# Shaping a minibinder for a TetR-type protein

An arginine projects from one helix of the target, an HTH tetR-type domain-containing protein, and meets acidic side chains of an 86-residue minibinder. All structures and outcomes described here are computed, not measured, and real binding may differ.

Target sequence: MPKLRPETRVERRQLLIDAAWRCAAIRGFRDLTVDDVCAEAGVSKGAFYGYFEHKQDLLLALLDDDSRALDGELDAITASSSSGVERVRRFARAMLVRGDDSARVQVRADLWADLLTEQLVRERLAVATQRRRELVRGWIEEAVASGELVAIPANALASILLALTDGLMLHGALDPSGFRWQNIRRAIDVMLGGIAAG

Starting binder sequence: MDLEDILEELFDEFEEHLEDNPELDKYFGDIDVMQGFFVLFLEDFLDKLFDDDDDDEDDERRRREIYREARDRFRDFYYRLKRRRR

Predicted structure:
Amino acid sequence: MPKLRPETRVERRQLLIDAAWRCAAIRGFRDLTVDDVCAEAGVSKGAFYGYFEHKQDLLLALLDDDSRALDGELDAITASSSSGVERVRRFARAMLVRGDDSARVQVRADLWADLLTEQLVRERLAVATQRRRELVRGWIEEAVASGELVAIPANALASILLALTDGLMLHGALDPSGFRWQNIRRAIDVMLGGIAAG
Amino acid sequence: MDLEDILEELFDEFEEHLEDNPELDKYFGDIDVMQGFFVLFLEDFLDKLFDDDDDDEDDERRRREIYREARDRFRDFYYRLKRRRR
């Protein structure tokens, strides 16, 4: 197998990850095979094994890919000139919108259910969740310090917001006809307005 | 306006947004952060396109369709733009 330059190798690895997402959306995570991904990506199995030693390595890469997308959105929110309250509002909106894609939410739920029995996956999810909680906690602390929010336990509120977004994602997938996402967005805006210091 | 016209306008406006905000150039090498900025832009774009009155189920469905299609096309847009900037 010819060696690729680092930037070309990264791009080709991502093409396999993108192909895997498309296959999982059709077949579900449990039925995803290396053969399916190779056919979708238009590559040989030899080329595939140049990036992923086993199917599990691909599955971990899918989890990492989903995490990077969310983390990029949170990094853009952090880098924006928004206040701490506005960052929290943008975070809540971003999480609701991610829950609105029922097909991709279903693939994510299947991925989490299958991968949570794997020790390595649980450890990665725990680290990612803690990092996001610390980021959101920092925004809340900034908003409290600036007088935008009433005094509130910042770590607890961050934990509540993360748990709320997970629950909304799952309930949106379980009962999509019972969810009007614009109304849920509006309700969250009202709740955040209720803890504003004025 | 059909879906393709809306998406073309969206990406043209986002490209103009990047030109008008050169401080974002430092993030251009990180596709994940750039997608984050795109998502923030997309949300504002959709807010202007659809009325804040969100009782209309057809508008809600169309908003979701545009959002999904825009996100699916962002990677191709990013790499085309990256090639042009060389």

That arginine, Arg93, forms salt bridges with Glu43 and Asp47 on binder helix 3. The same helix lays Phe37 and Leu40 against target Ala76, and a loop then leads into helix 4, which runs past target Arg180, Val97 and Asp18. Each variant is made from, and compared with, the parent sequence, meaning the best design so far.

## Helix 3 and the ends of helix 4

What does V33A/G36R/E60Q do? It is predicted to bind far more weakly and is dropped. In the parent sequence, binder Val33 and Gly36 graze target Gly72 and Ala76, while binder Glu60 hydrogen-bonds to the backbone of target Trp181 and Gln182. The variant cannot be placed reliably on the target. Arginine may be too large for the space at position 36, though any of the edits could contribute.

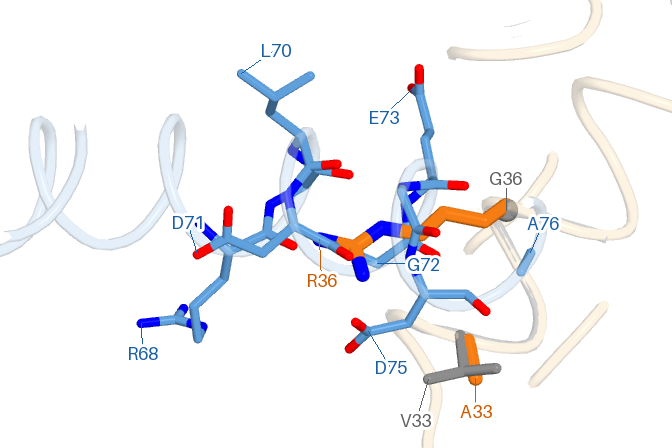
G36R and V33A are overlaid on the parent's pose near target Gly72, Glu73 and Ala76, with old side chains gray, new ones orange and target residues blue. These views use one predicted model apiece and draw its polar contacts as dashes; a bond that most other predictions lack is treated as absent in the text.

How does D32H/F37M/E57W fare? Predicted binding is about the same, so the parent sequence stays. Binder His32 gives up aspartate's salt bridge to target Arg68 but rests against Arg68 and Ala69. Binder Met37 covers target Ala76 as phenylalanine does, and tryptophan at 57 only brushes target Arg180. Gains elsewhere, including a salt bridge from binder Arg83 to target Glu7, may offset the losses.

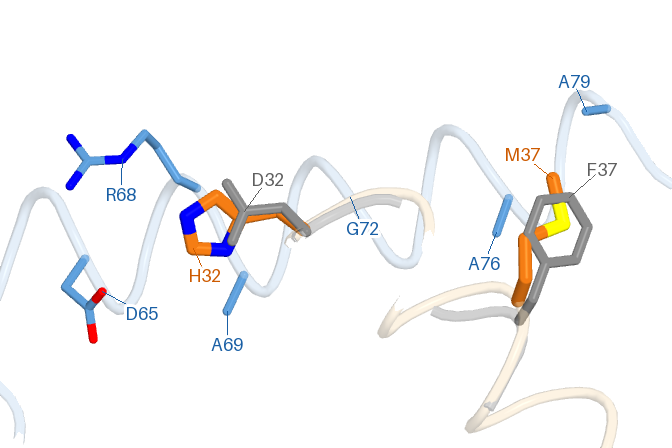
D32H and F37M are shown with target Arg68, Ala69 and Ala76.

What follows from D32I/L40Y? The modelled interface deteriorates sharply, leaving no dependable binding position, and the edits are discarded. Isoleucine cannot reproduce the salt bridge from binder Asp32 to target Arg68. Binder Leu40 normally nestles against target Ala76, Ile77 and Arg90, where a larger, hydroxyl-bearing ring may fit poorly. The previous variant loses the same bridge without harm, which casts suspicion on L40Y.

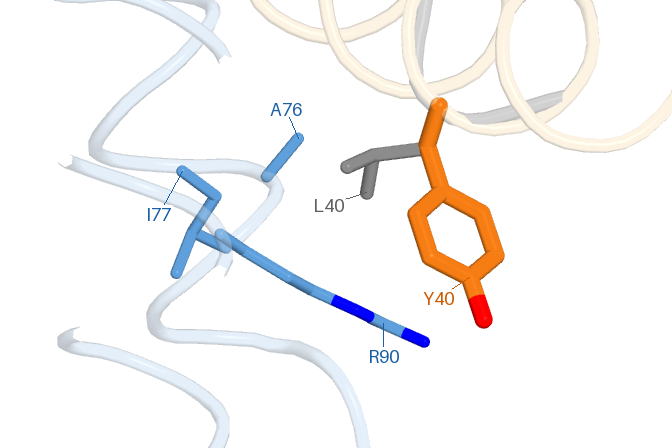
L40Y is overlaid on the parent's pose beside target Ala76, Ile77 and Arg90.

What about V39E/L40G/D55E? This variant is predicted to bind far worse, has no reliable placement and is set aside. Glycine removes the side chain of binder Leu40 and tends to loosen helices. Glutamate at 39 would put a negative charge where valine touches target Glu73, while binder Asp55 has only a glancing contact with target Asn183 to lose. Lost packing and charge repulsion are both plausible causes.

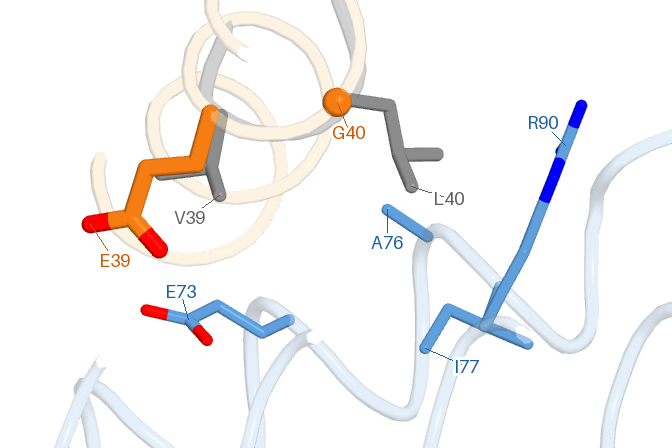
L40G and V39E are overlaid on the parent's pose near target Glu73, Ala76 and Ile77.

How does the binder respond to E43Y/R75H? It is predicted to bind more tightly, and this becomes the parent sequence. Binder Tyr43 exchanges a salt bridge with target Arg93 for packing against Arg93, Ala94 and Val97, whose hydrocarbon surfaces should suit an aromatic ring. Binder His75 replaces a salt bridge to target Asp18 with a hydrogen bond and lies against both Asp18 and Gln14. Either exchange could supply the gain.

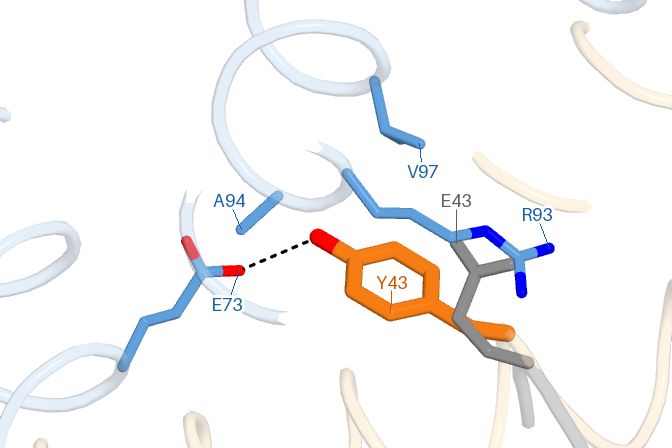
E43Y is shown with target Glu73, Arg93, Ala94 and Val97.

## The connecting loop and its flanking helices

Does D54W make a difference? Predicted binding hardly moves, and the edit is not kept. Aspartate at this binder loop position skims target Arg186, and tryptophan likewise only skims Arg186 and Gln182. The large ring apparently finds little surface to cover.

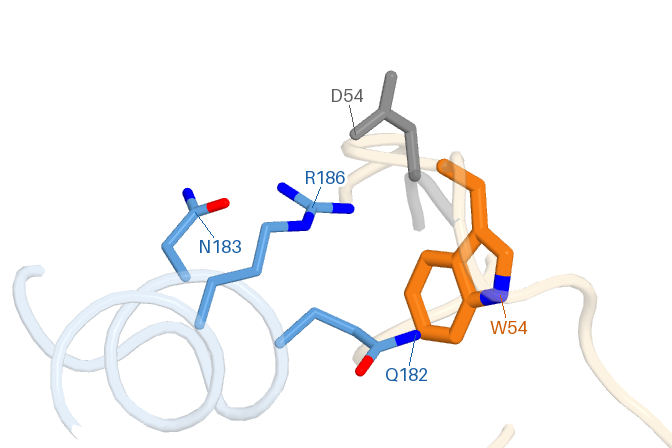
D54W is shown near target Gln182, Asn183 and Arg186.

What comes of D54P/R68L/Y79F? Together these edits are predicted to strengthen binding, and all enter the parent sequence. Binder Pro54 settles against target Arg186, with a hydrogen bond from its backbone to target Arg180. Binder Leu68 reaches target Asp101, whereas arginine has no lasting contact. Binder Phe79 keeps tyrosine's contact with target Glu11 and adds Leu4 and Gln14. A stiffer loop and broader packing may both help, but their shares cannot be separated.

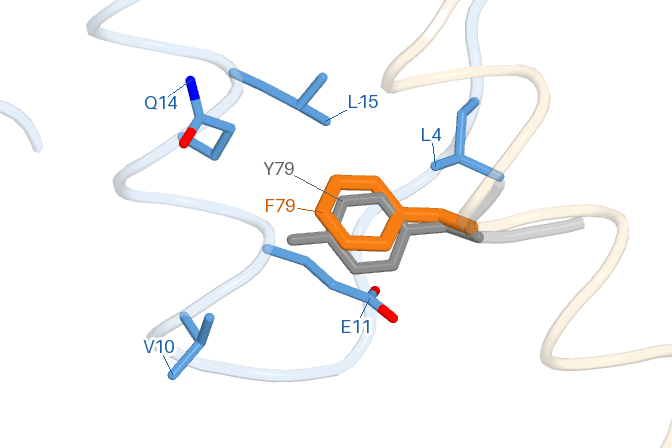
Y79F is shown among target Leu4, Glu11, Gln14 and Leu15.

Where does V39L/E60K/R71K lead? The modelled interface is about as good as before, so the parent sequence stands. Binder Leu39 meets target Glu73 more fully than valine, and binder Lys71 gains a salt bridge to target Asp101 while staying near Arg104. Lysine at 60, however, trades contact with target Gln182 for a place beside the positive Arg180. These effects may cancel.

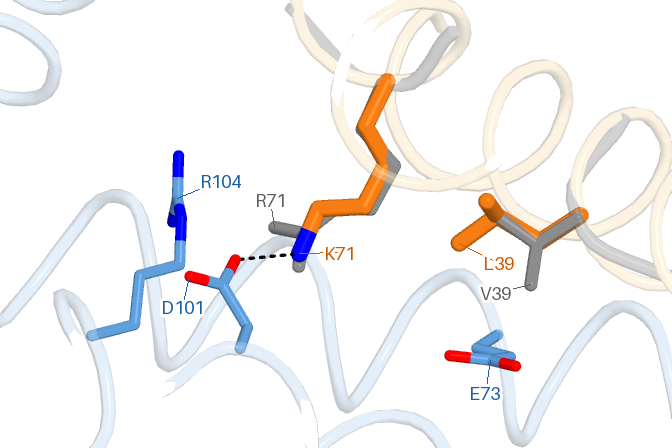
R71K and V39L are shown with target Glu73, Asp101 and Arg104.

What happens with Y43E/P54D, which restores two starting residues? It is predicted to diminish binding greatly, so tyrosine and proline stay. Binder Glu43 regains its salt bridge to target Arg93 and still touches Val97, but no longer packs against Arg93 or Ala94. Binder Asp54 loses proline's contacts with target Arg180 and Arg186. Packing and loop shape seem to count for more than added negative charge here, although neither edit is tested alone.

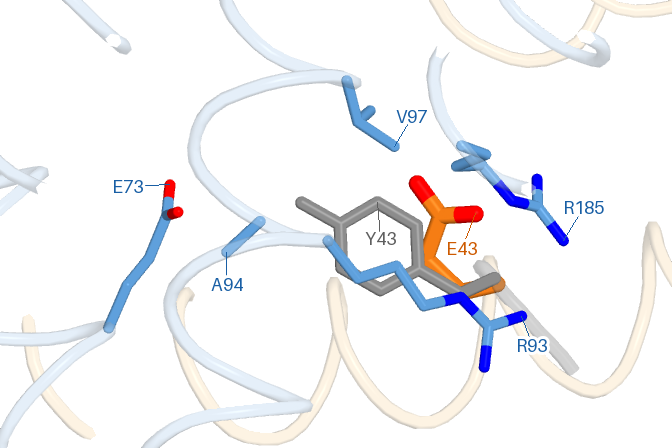
Y43E is shown with target Arg93, Ala94 and Val97.

How does D55Q/E60N compare? Binding is predicted to be much the same, and neither edit is retained. Binder residue 55 shifts its faint contact from target Arg180 to Asn183, and the shorter residue 60 draws back from target Gln182. Neither negative charge appears essential in this setting.

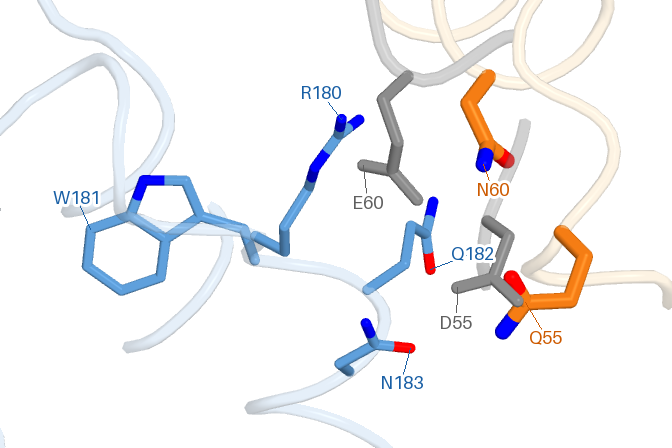
E60N and D55Q are shown beside the target stretch from Arg180 to Asn183.

## Along the faces of helices 3 and 4

What is the effect of D72F? It is predicted to boost binding and joins the parent sequence. Binder Asp72 forms a salt bridge with target Arg22, whereas phenylalanine spreads across target Trp21, Arg22 and Ala25. As a lone edit it earns the credit, probably because covering this largely nonpolar patch is worth more than an exposed charge pair. Elsewhere, binder Tyr43 gains a hydrogen bond to target Glu73, and binder Asp44 a salt bridge to target Arg93.

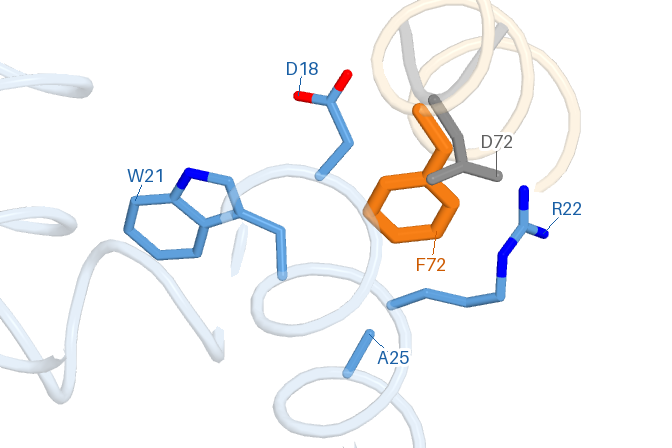
D72F is shown with target Trp21, Arg22 and Ala25.

What does D32Y bring? Predicted binding holds level, and the parent sequence is unchanged. Binder Tyr32 gives up the salt bridge to target Arg68, but hydrogen-bonds to target Asp65 and lies along Asp65, Arg68 and Ala69. At this position, swapping a charge pair for a ring looks like an even trade.

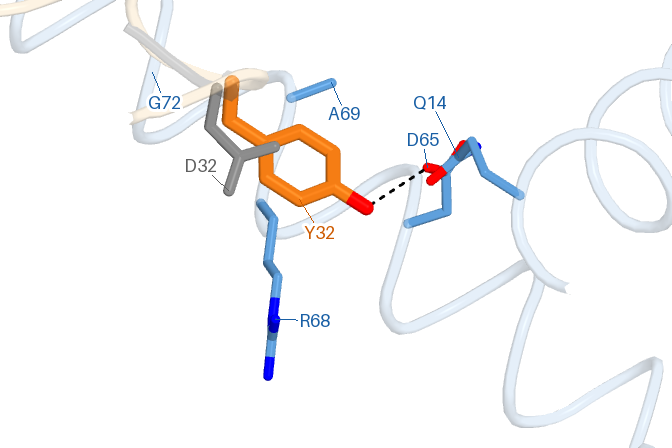
D32Y is shown with target Asp65, Arg68 and Ala69.

How does V39L/D76R turn out? It leaves predicted affinity about where it is and is not adopted. Binder Leu39 touches target Glu73 just as valine does. Binder residue 76 moves from target Leu4 to Leu15, while binder Arg83 loses its salt bridge to target Glu7. The contacts seem to rearrange without net benefit.

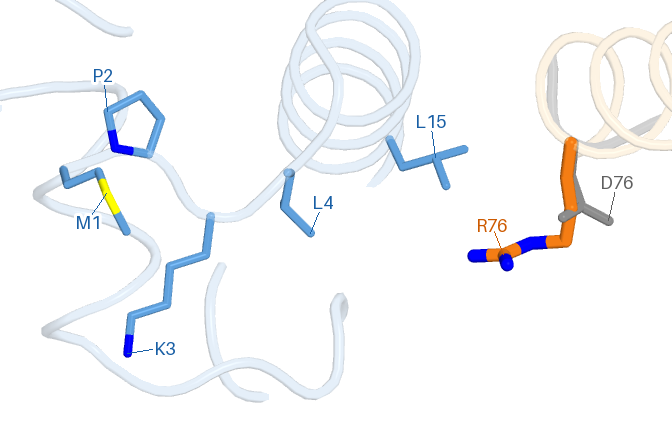
D76R is shown near target Leu4 and Leu15.

And E8K/D76R/R80E? This variant is predicted to bind about equally well, so the parent sequence remains. Binder position 8, on helix 1, has no consistent contact with either side chain, and arginine at 76 again meets target Leu15. Binder Glu80 loses arginine's contact with target Leu4 and its hydrogen bond to the backbone of target Pro2, suggesting that this hold on the target's tail is dispensable.

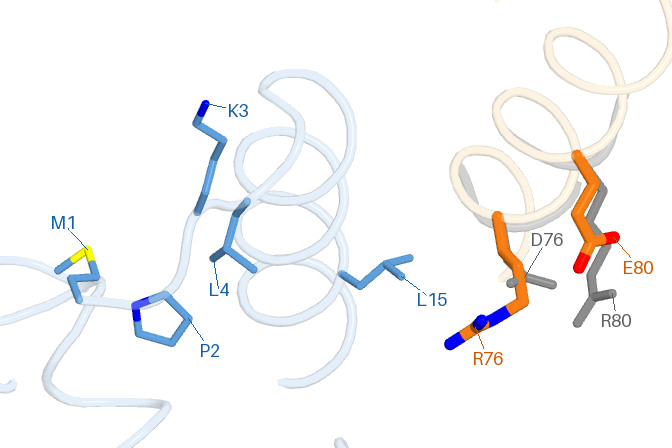
D76R and R80E are shown with target Pro2, Leu4 and Leu15.

Does D32Y/L46E alter the picture? The modelled interface neither improves nor deteriorates appreciably, and the edits are left behind. Binder Tyr32 repeats its contacts around target Asp65, and binder Glu46 reaches target Arg93, which leucine does not. Binder Asp44 loses its own salt bridge to that arginine, so one acid may simply displace another.

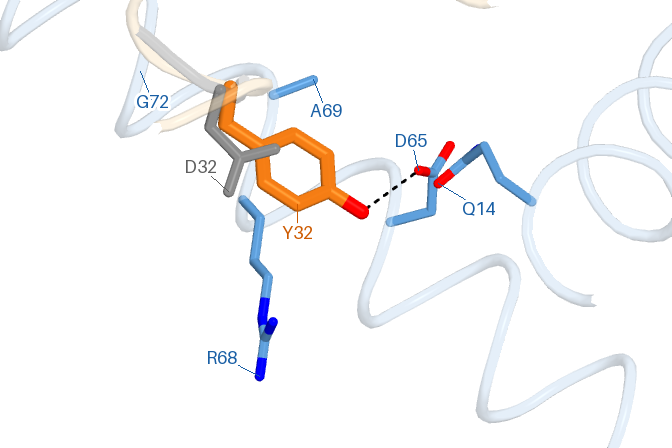
The D32Y edit of this pair is shown beside target Asp65, Arg68 and Ala69.

What results from D32W/D47Q? It is predicted to weaken binding and is rejected. Binder Trp32 loses the salt bridge to target Arg68 but covers much the same patch as tyrosine. Binder Gln47 loses aspartate's bridge to target Arg93 and only grazes Gln182 and Arg185, and the bridge from binder Asp44 disappears too. Because position 32 tolerates other rings, D47Q is the likelier cause, though tryptophan's bulk cannot be excluded.

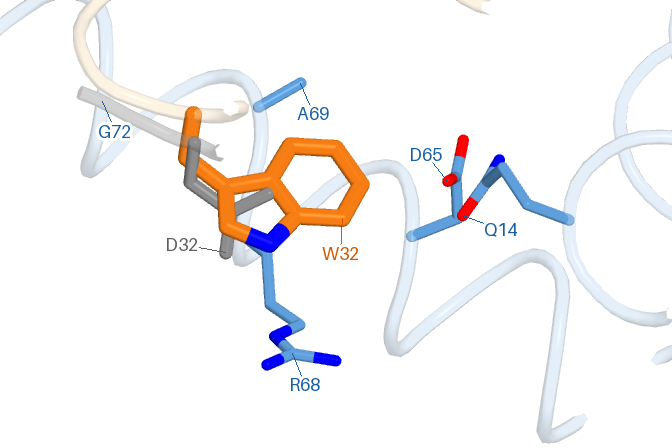
D32W is shown with target Asp65, Arg68 and Ala69.

How does L24I/D32Y behave? Predicted binding is essentially unchanged, and the parent sequence is kept. Neither leucine nor isoleucine at binder position 24, on helix 2, steadily touches the target. Binder Tyr32 once more replaces the salt bridge to target Arg68 with a hydrogen bond to target Asp65, consistent with its neutral effect alone.

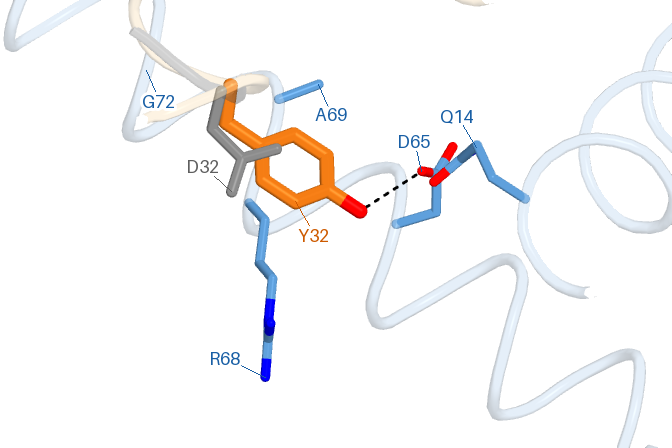
D32Y is shown near target Asp65, Arg68, Ala69 and Gly72.

What does D32E/F37M/F72M produce? The variant is predicted to bind much more weakly and is not carried forward. Binder Glu32 preserves the salt bridge to target Arg68, while binder Met37 has a looser hold on target Ala76 than phenylalanine. Binder Met72 keeps target Arg22 but loses Trp21 and Ala25. Removing the ring at 72 is the leading explanation, since F37M also appears in a neutral variant, but the edits may compound one another.

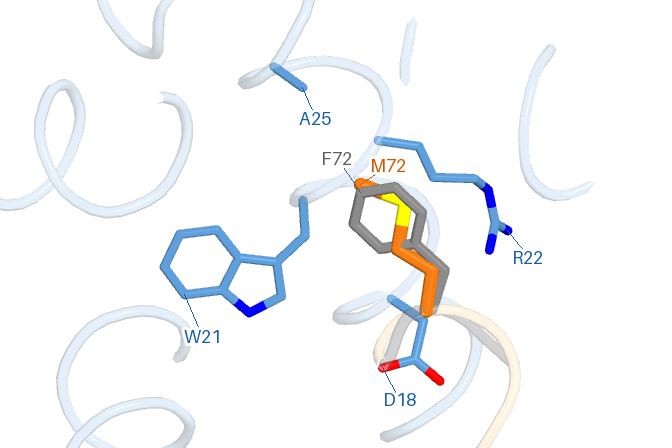
F72M is shown with target Trp21, Arg22 and Ala25.

## The interface as a whole

The best design overall carries E43Y/D54P/R68L/D72F/R75H/Y79F and is predicted to bind far more tightly than the starting binder, with a confidently modelled interface.

Final binder sequence: MDLEDILEELFDEFEEHLEDNPELDKYFGDIDVMQGFFVLFLYDFLDKLFDDDPDDEDDERRRREIYLEARFRFHDFYFRLKRRRR

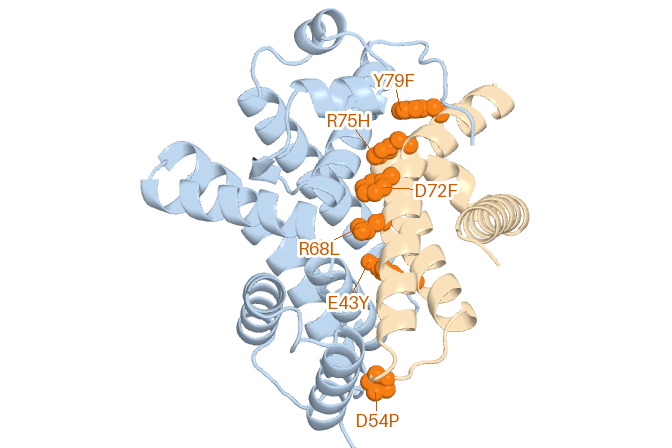
The final complex is shown with the target pale blue, the binder pale orange and side chains that differ from the start as orange spheres.

For this target, the predictions favor aromatic side chains on the nonpolar patches beside its arginines. The clearest case is binder Phe72 on target Trp21, Arg22 and Ala25. Binder Tyr43, on target Arg93, Ala94 and Val97, is supported jointly with Pro54 in the binder loop. Binder Leu68, His75 and Phe79 extend the packing along helix 4, although each is tested only in company.

The predictions also favor keeping binder helix 3 close to the target, with a small residue at 36, leucine at 40 and an acid at 47 facing target Arg93, all inferred from combined edits. Binder positions 32, 55, 76 and 80 look more forgiving. The changes to avoid are returning 43 and 54 to acids together, giving up the ring at 72, and crowding or hollowing out the face that meets target Ala76 and Ile77.